The target is a DUF1036 domain-containing protein from Bacillus: MAVFFLNNSGLHVKVAFGHPDDNCGMNGWRVLGWRFVPRFTRVQLWEHSAKNRGFVYYAEVPNTNTNWGGTDTSNYIPSSDFNRCWSETPGPDDRRVGFKFLTSREDDFEIKIE

The starting antibody Fv, with each chain numbered sequentially and its residues prefixed H: (heavy) or L: (light) to distinguish them from the target's, is: VH: DVQLQESGPSLVKPSQTLSLTCSVTGDSVTSGYWSWIRKFPGNRLEYMGYVSFIGDTKYNPSLKSRISITRDTSKNQYYLDLNSVTTEDTATYYCANLGREYWGQGTLVTVSA VL: DIVLTQSPATLSVTPGNSVSLSCRASQSVNDRLHWYQQKSHESPRLLIKAAELLESGIPSRFSGSGSGTDFTLSINSVETEDFGMYFCQQSQSFPATFGGGTKLEIK

Here is the predicted structure of the unmutated complex.
């Protein structure tokens, strides 16, 4: 039972990932990054069941304008590694990025970029 | 700057539906948790519910199935519908984003025959 | 629901004196307890978040302490602008709940 990220793009990327987390109080979502994912590599992002849950992601090629995300939601996130609740106040140097929202019906879930 | 502004009727008759709009400028309703909170005469505050950054809703059980919160991302607005109101629903209604600490100025809604 | 009990209901103080306001939760809210000030005809204003973190732009005479179930808001050397209602609010468990408030008034 896990959420995986498959980087099938041919480019090295770093990933910001969001998932449900009851430890974040009544508005229970967590966002963390940056997970480096080499080209053509599959990694585990989250070691829990994905069944009937939603997730968000944003991925980019470091130091370029190439990215994978969307307009489903947005948040401010730092350029350095982070792990915090979605609703936390952004830092002064955080930048706004757009996330794509996905849902899973199964215990295992794979996010794929190409 | 972020601003939240409530709009809607100030007077509603018993058994009707109370409908309010929150207009948001300076931030997106697709980012964070967007709530309705009301303050009764006598200074009691009640959290009514939210619509989340992904469109999920959660409602205070005290309102049973009378409440609906929706959003329109193209207008950057979110809405409160409260069905079957009584005089006990007379309150000042606030739209708010508690995680970002934004509050509207509040709008008084009186339920009276 | 988590019940927040504030005491005292009314606190009369001469400007310049220090006061403490109490908020007790019916079950643990960890540090997810926040303090608001509300003056007549205004929206609530956040003072302290996460029990002890002073919100940007709030005077340093305000401070918060506590965790779990017992929380305190302290105002060192009350100023005339501080009079009004004070509410605690928890965000640990849905629905969010507010305390009944403490009215801070001039003695």
């Amino acid at each position: 039972m896990a959420v995986f990220f498959l980087n099938n793009s041919g480019l090295h990327v770093k990933v910001a990932f969001g998932h449900p987390d009851d430890n974040c109080g009544m508005n229970g979502w967590r966002v963390l990054g940056w997970r480096f994912v080499p080209r053509f590599t599959r990694v585990q992002l989250w070691e829990h069941s994905a069944k009937n849950r939603g997730f968000v992601y944003y991925a980019e090629v470091p130091n370029t304008n190439t990215n994978w995300g969307g307009t489903d939601t947005s948040n401010y996130i730092p350029s350095s590694d982070f792990n915090r609740c979605w609703s936390e106040t952004p830092g002064p140097d955080d930048r706004r990025v757009g996330f794509k929202f996905l849902t899973s019906r199964e215990d295992d879930f794979e996010i794929k970029i190409e | 700057d972020v601003q939240l502004q409530e709009s809607g009727p100030s007077l509603v008759k018993p058994s009707q539906t109370l409908s309010l709009t929150c207009s948001v400028t300076g931030d997106s309703v697709t980012s964070g948790y967007w709530s309705w909170i009301r303050k009764f005469p006598g200074n009691r505050l009640e959290y009514m519910g939210y619509v989340s950054f992904i469109g999920d809703t959660k409602y205070n059980p005290s309102l049973k199935s009378r409440i609906s919160i929706t959003r329109d991302t193209s207008k950057n607005q979110y809405y409160l519908d409260l069905n079957s109101v009584t005089t006990e629903d007379t309150a000042t209604y606030y739209c708010a984003n508690l995680g970002r600490e934004y509050w509207g100025q509040g709008t008084l809604v009186t339920v009276s025959a | 629901d988590i019940v927040l009990t504030q005491s005292p209901a009314t606190l009369s103080v001469t400007p310049g004196n220090s006061v403490s306001l109490s908020c007790r939760a019916s079950q643990s809210v960890n540090d997810r307890l926040h303090w608001y000030q509300q003056k007549s005809h205004e929206s609530p204003r956040l003072l302290i978040k996460a029990a002890e973190l002073l919100e940007s732009g709030i005077p340093s005479r305000f401070s918060g302490s506590g965790s779990g179930t017992d929380f305190t808001l302290s105002i060192n050397s009350v100023e005339t602008e501080d009079f009004g209602m004070y509410f605690c609010q928890q965000s640990q468990s849905f629905p969010a709940t507010f305390g009944g408030g403490t009215k801070l008034e001039i003695k």

Every structure here is modelled, so every effect on binding is a prediction rather than a measurement.

H:Tyr33 rests against the target's Asn27 and hydrogen-bonds to its backbone. Would mutating H:tyrosine 33 to phenylalanine compromise the binder's hold?

Prediction: Unlikely; the hold probably tightens, and this variant becomes the incumbent, the design on which further mutations are made. The ring still meets Asn27, suggesting that packing matters more here than the hydroxyl's bond.

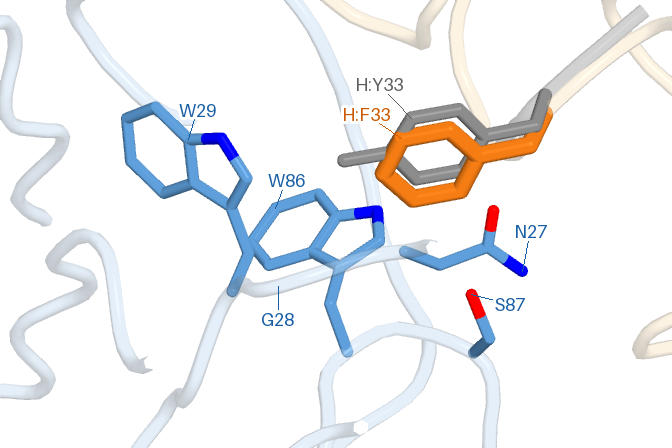
H:tyrosine 33 to phenylalanine near Asn27 and Trp29, with the old side chain gray, the new orange and target residues blue. Only one of the repeated predictions is pictured each time, with dashes for its possible hydrogen bonds; the description keeps to bonds found in a majority of the models.

H:Arg100, in CDR-H3, hydrogen-bonds to Asn75 and lies against Pro90. How would you characterise binding after mutating H:arginine 100 to asparagine?

Prediction: Severely impaired. No reliable binding position emerges, possibly because asparagine is too short to reach those partners.

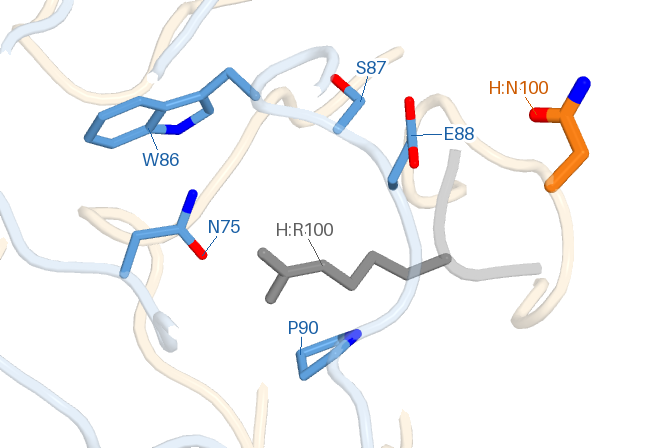
H:arginine 100 to asparagine, overlaid on the incumbent's pose near Asn75 and Pro90.

Does mutating that same partner of Asn75 and Pro90, H:arginine 100, to aspartate weaken binding?

Prediction: Yes, it does. Aspartate makes no lasting target contact. Since neutral asparagine fares worse still, losing arginine's contacts seems a better explanation than gaining a negative charge.

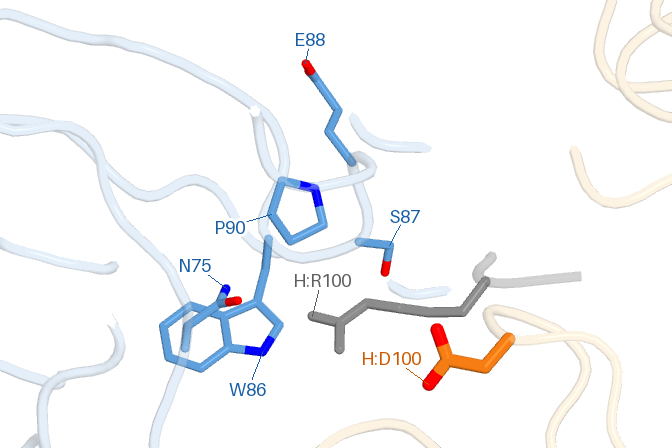
H:arginine 100 to aspartate near Asn75 and Pro90.

H:Ile54 touches Phe101, H:Gly99 grazes Ser87 and Thr89, and L:Gln92 shares a backbone hydrogen bond with Met26. Would combining H:isoleucine 54 to leucine, H:glycine 99 to threonine and L:glutamine 92 to methionine loosen the hold?

Prediction: Yes, probably. H:Leu54 meets Trp29 and Phe101, H:Thr99 meets Ser87, and the backbone bond survives, but L:Arg32 loses its packing against Cys24 and Gly25. That loss may outweigh the gains, though no single mutation can be blamed.

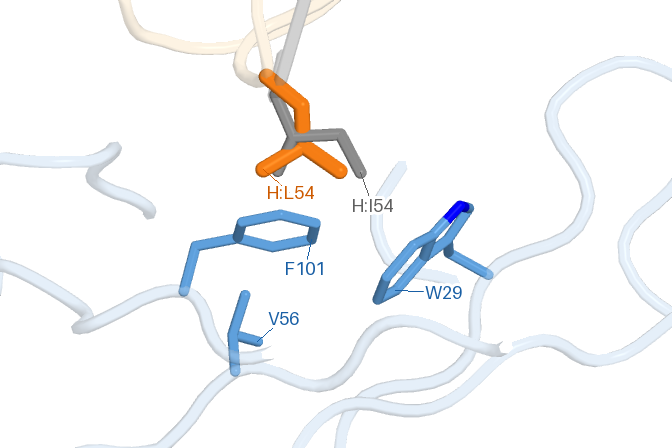
H:isoleucine 54 to leucine near Trp29, Val56 and Phe101.

H:Phe33 contacts Asn27, H:Arg100 engages Asn75 and Pro90, and L:Ser93 brushes Met26. What becomes of binding with H:phenylalanine 33 to glutamine, H:arginine 100 to leucine and L:serine 93 to tryptophan?

Prediction: It is greatly impaired, and the binder cannot be placed with confidence. Losing the arginine plausibly contributes, but the three effects cannot be separated.

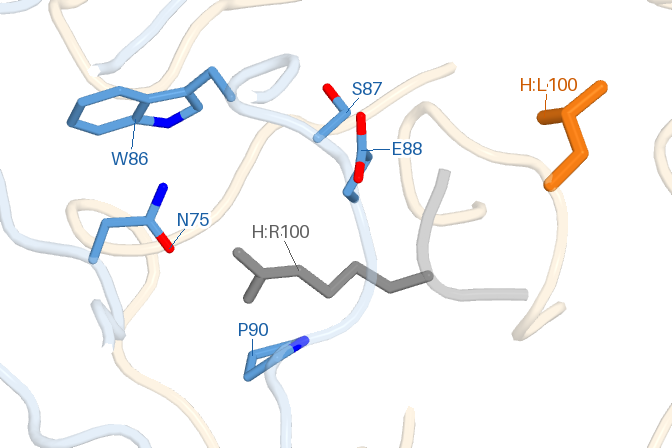
H:arginine 100 to leucine, overlaid on the incumbent's pose near Asn75 and Pro90.

Consider the CDR-H1 ring against Asn27 by itself. Does mutating H:phenylalanine 33 to glutamate weaken binding?

Prediction: Yes, sharply, leaving no dependable model of the complex. Tyrosine and phenylalanine both offer a flat packing surface, whereas glutamate brings a charge that is probably costly to bury.

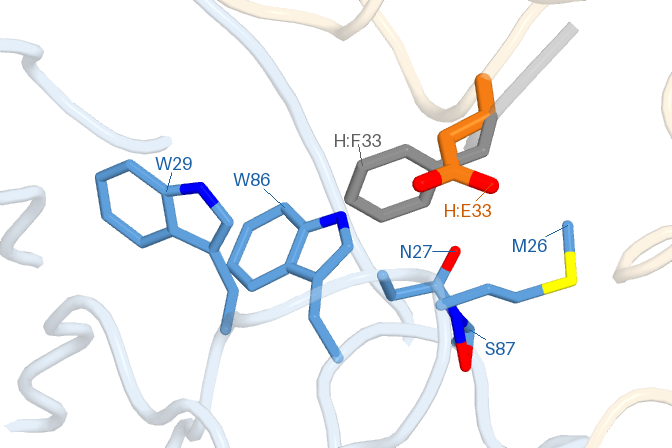
H:phenylalanine 33 to glutamate near Asn27, Trp29 and Trp86.

H:Phe53, in CDR-H2, nestles among Trp29, Thr73 and Trp86, with a backbone hydrogen bond to Thr73. Would mutating H:phenylalanine 53 to threonine compromise the hold?

Prediction: Yes, probably severely. The binder's placement becomes uncertain; a small, polar side chain presumably covers the two tryptophans poorly.

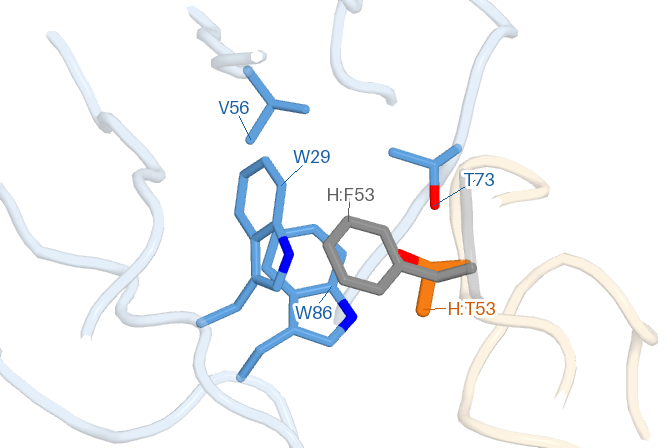
H:phenylalanine 53 to threonine, overlaid on the incumbent's pose near Trp29, Thr73 and Trp86.

H:Ser31 skims Thr73 and Ser74, L:Arg32 bonds to the Asn23 backbone and lies over Cys24 and Gly25, and L:Ala96 touches Met26. How does binding fare with H:serine 31 to asparagine, L:arginine 32 to phenylalanine and L:alanine 96 to glycine?

Prediction: It improves, and all three mutations join the incumbent. H:Asn31 hydrogen-bonds to Thr73 and Ser74, including the latter's backbone. L:Phe32 gives up the Asn23 bond but still covers Cys24 and Gly25, while L:Gly96 scarcely reaches Met26. The amide's new bonds are an attractive explanation, although no mutation is isolated here.

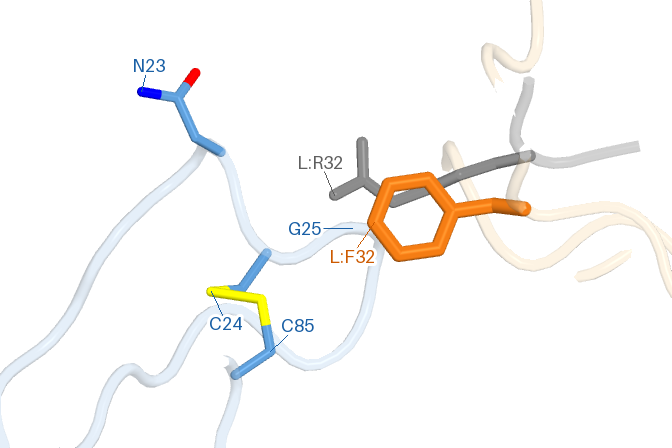
L:arginine 32 to phenylalanine near Asn23, Cys24 and Gly25.

H:Gly99, in CDR-H3, now only grazes Ser87. Does mutating H:glycine 99 to threonine alone weaken binding?

Prediction: No, it strengthens it, and this variant becomes the incumbent. Threonine settles against Ser87, apparently filling space that glycine leaves empty. The same mutation appears in an earlier losing trio, so a combination's result need not apply to each member.

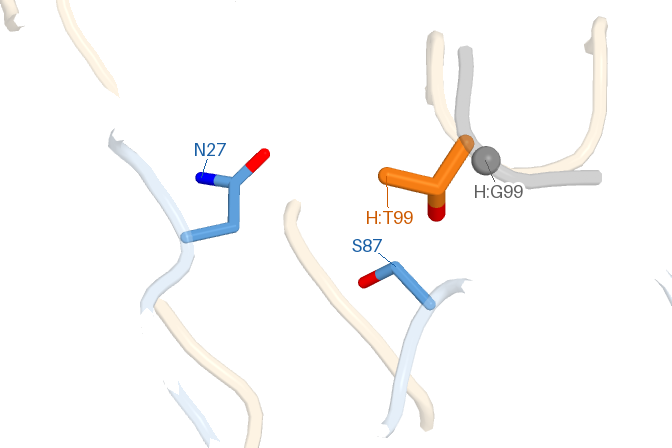
H:glycine 99 to threonine near Asn27 and Ser87.

L:Asn30, in CDR-L1, has no persistent target contact. Would mutating L:asparagine 30 to lysine loosen the hold?

Prediction: Unlikely; the hold stays about the same, and the incumbent stands. Lysine merely brushes Asn23, as might be expected at the rim of an interface.

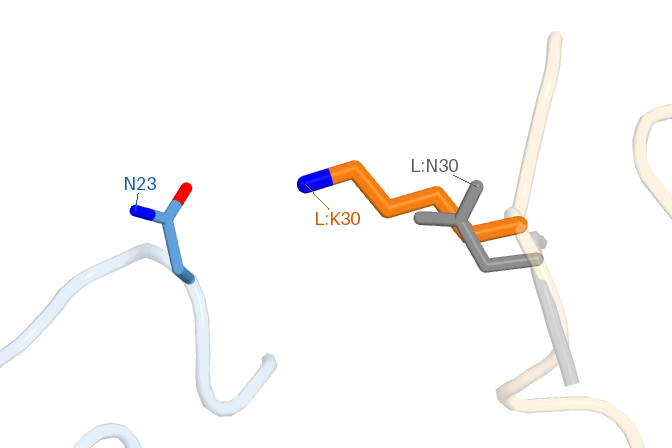
L:asparagine 30 to lysine near Asn23.

H:Asn31 bonds to Thr73 and Ser74, H:Phe53 contacts Trp29, Thr73 and Trp86, and the framework residue L:Lys49 hydrogen-bonds to Thr89. How would you characterise binding with H:asparagine 31 to lysine, H:phenylalanine 53 to isoleucine and L:lysine 49 to asparagine?

Prediction: Greatly impaired, with no convincing bound arrangement. Three contact sites change together, so this variant alone cannot locate the damage.

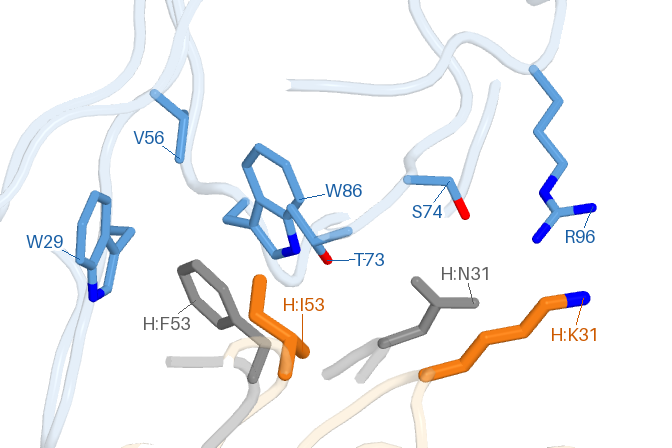
H:phenylalanine 53 to isoleucine and H:asparagine 31 to lysine near Trp29, Thr73, Ser74 and Trp86.

Take just the amide bonded to Thr73 and Ser74. Does mutating H:asparagine 31 to lysine weaken binding?

Prediction: Yes, drastically, and again the placement is unreliable. This mutation could by itself account for the preceding result. Lysine probably cannot reproduce the compact amide's bonds, and its charge may sit badly near the target's Arg96.

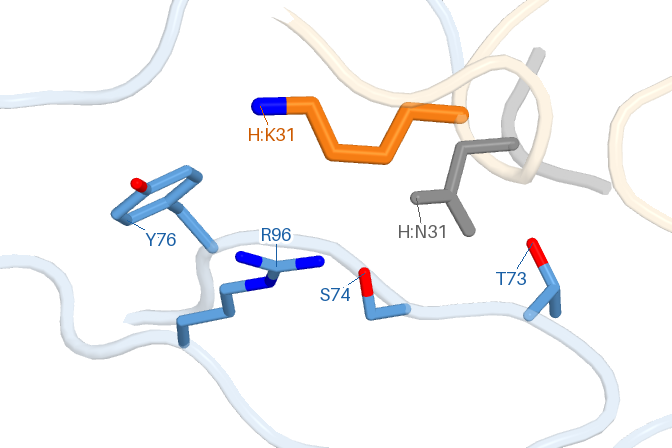
H:asparagine 31 to lysine near Thr73, Ser74 and Arg96.

Now take just the ring among Trp29, Thr73 and Trp86. Would mutating H:phenylalanine 53 to isoleucine compromise the hold?

Prediction: Unlikely; the hold is about the same, and the incumbent keeps phenylalanine. Isoleucine retains both tryptophans but not Thr73. Elsewhere, H:Phe33 gains contact with Trp29 and H:Tyr50 bonds to the Met26 backbone, while H:Asn31 loses its bond to Thr73. Set beside threonine's result, this suggests that hydrophobic bulk matters more here than aromaticity.

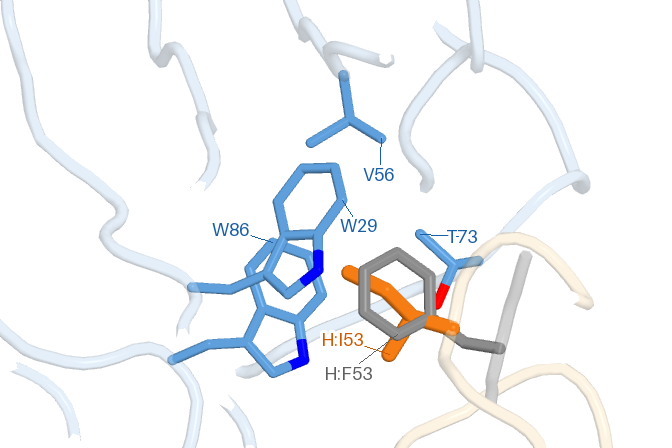
H:phenylalanine 53 to isoleucine near Trp29, Thr73 and Trp86.

L:Phe94, in CDR-L3, presses against Met26. What happens to binding on mutating L:phenylalanine 94 to tyrosine?

Prediction: It is severely impaired. Tyrosine still meets Met26, so the contacts do not explain the drop. One possibility is the cost of burying a hydroxyl without a partner.

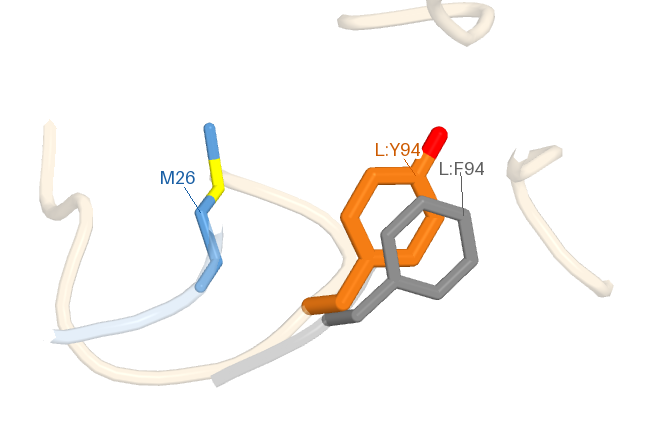
L:phenylalanine 94 to tyrosine near Met26.

H:Gly32 lightly touches Thr73, H:Phe53 lies against Trp29, Thr73 and Trp86, and L:Lys49 bonds to Thr89. Does combining H:glycine 32 to leucine, H:phenylalanine 53 to tyrosine and L:lysine 49 to threonine weaken binding?

Prediction: Yes, greatly, and no trustworthy complex emerges. Crowding by leucine, a hydroxyl beside the tryptophans or loss of the Thr89 bond could each contribute.

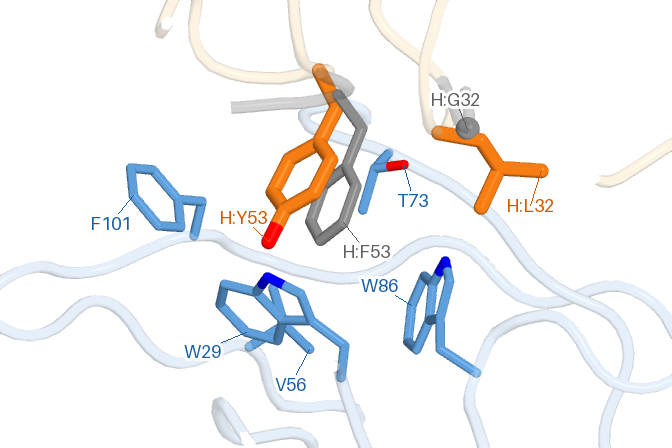
H:phenylalanine 53 to tyrosine and H:glycine 32 to leucine, overlaid on the incumbent's pose near Trp29, Thr73 and Trp86.

H:Phe33 meets Asn27, H:Arg100 bonds to Asn75 and now leans on Tyr76, and L:Phe94 touches Met26. Would H:phenylalanine 33 to arginine, H:arginine 100 to leucine and L:phenylalanine 94 to leucine together loosen the hold?

Prediction: Yes, probably by a wide margin, with the binder's position left unresolved. Each site is sensitive to other single mutations, so the blame may be shared.

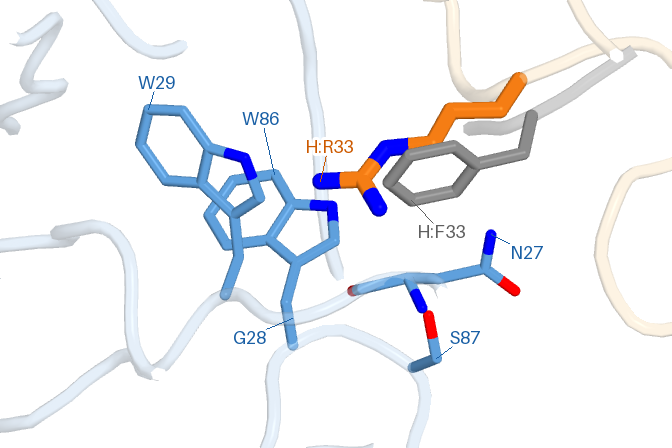
H:phenylalanine 33 to arginine, overlaid on the incumbent's pose near Asn27, Trp29 and Trp86.

The best design overall carries H:tyrosine 33 to phenylalanine, H:serine 31 to asparagine, H:glycine 99 to threonine, L:arginine 32 to phenylalanine and L:alanine 96 to glycine. It is predicted to bind far better than the start, with moderate confidence in the modelled interface. Its sequence is: VH: DVQLQESGPSLVKPSQTLSLTCSVTGDSVTNGFWSWIRKFPGNRLEYMGYVSFIGDTKYNPSLKSRISITRDTSKNQYYLDLNSVTTEDTATYYCANLTREYWGQGTLVTVSA VL: DIVLTQSPATLSVTPGNSVSLSCRASQSVNDFLHWYQQKSHESPRLLIKAAELLESGIPSRFSGSGSGTDFTLSINSVETEDFGMYFCQQSQSFPGTFGGGTKLEIK

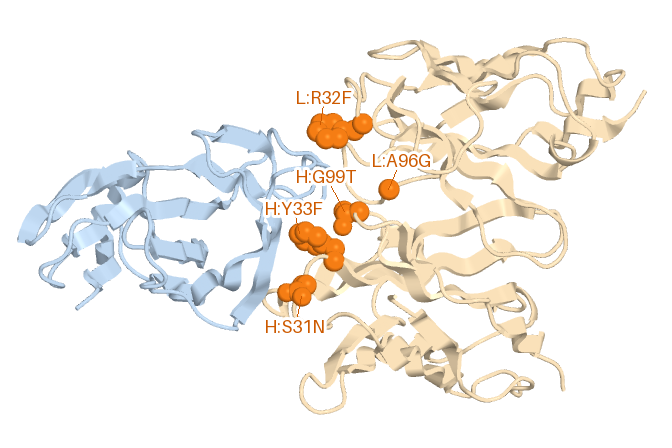
The final complex, with the target pale blue, the binder pale orange and the mutated side chains as orange spheres.

What, then, does this target want? The predictions favor hydrophobic packing flanked by well-placed hydrogen bonds. For packing, they favor H:Phe33 against Asn27, phenylalanine or isoleucine at H:53 against Trp29 and Trp86, H:Thr99 against Ser87, and L:Phe94 against Met26. For hydrogen bonds, they favor the compact amide of H:Asn31 at Thr73 and Ser74 and the long reach of H:Arg100 to Asn75.

The modelled interface also retains the H:Asp27 salt bridge to Arg96, H:Ile54 against Trp29 and Phe101, L:Phe32 over Cys24 and Gly25, L:Lys49 bonded to Thr89, and backbone bonds from L:Ser91 and L:Gln92 to Met26, though none is tested alone. The predictions argue against glutamate at H:33, lysine at H:31, a small polar residue at H:53, short replacements for H:Arg100, and a hydroxyl on the ring at L:94.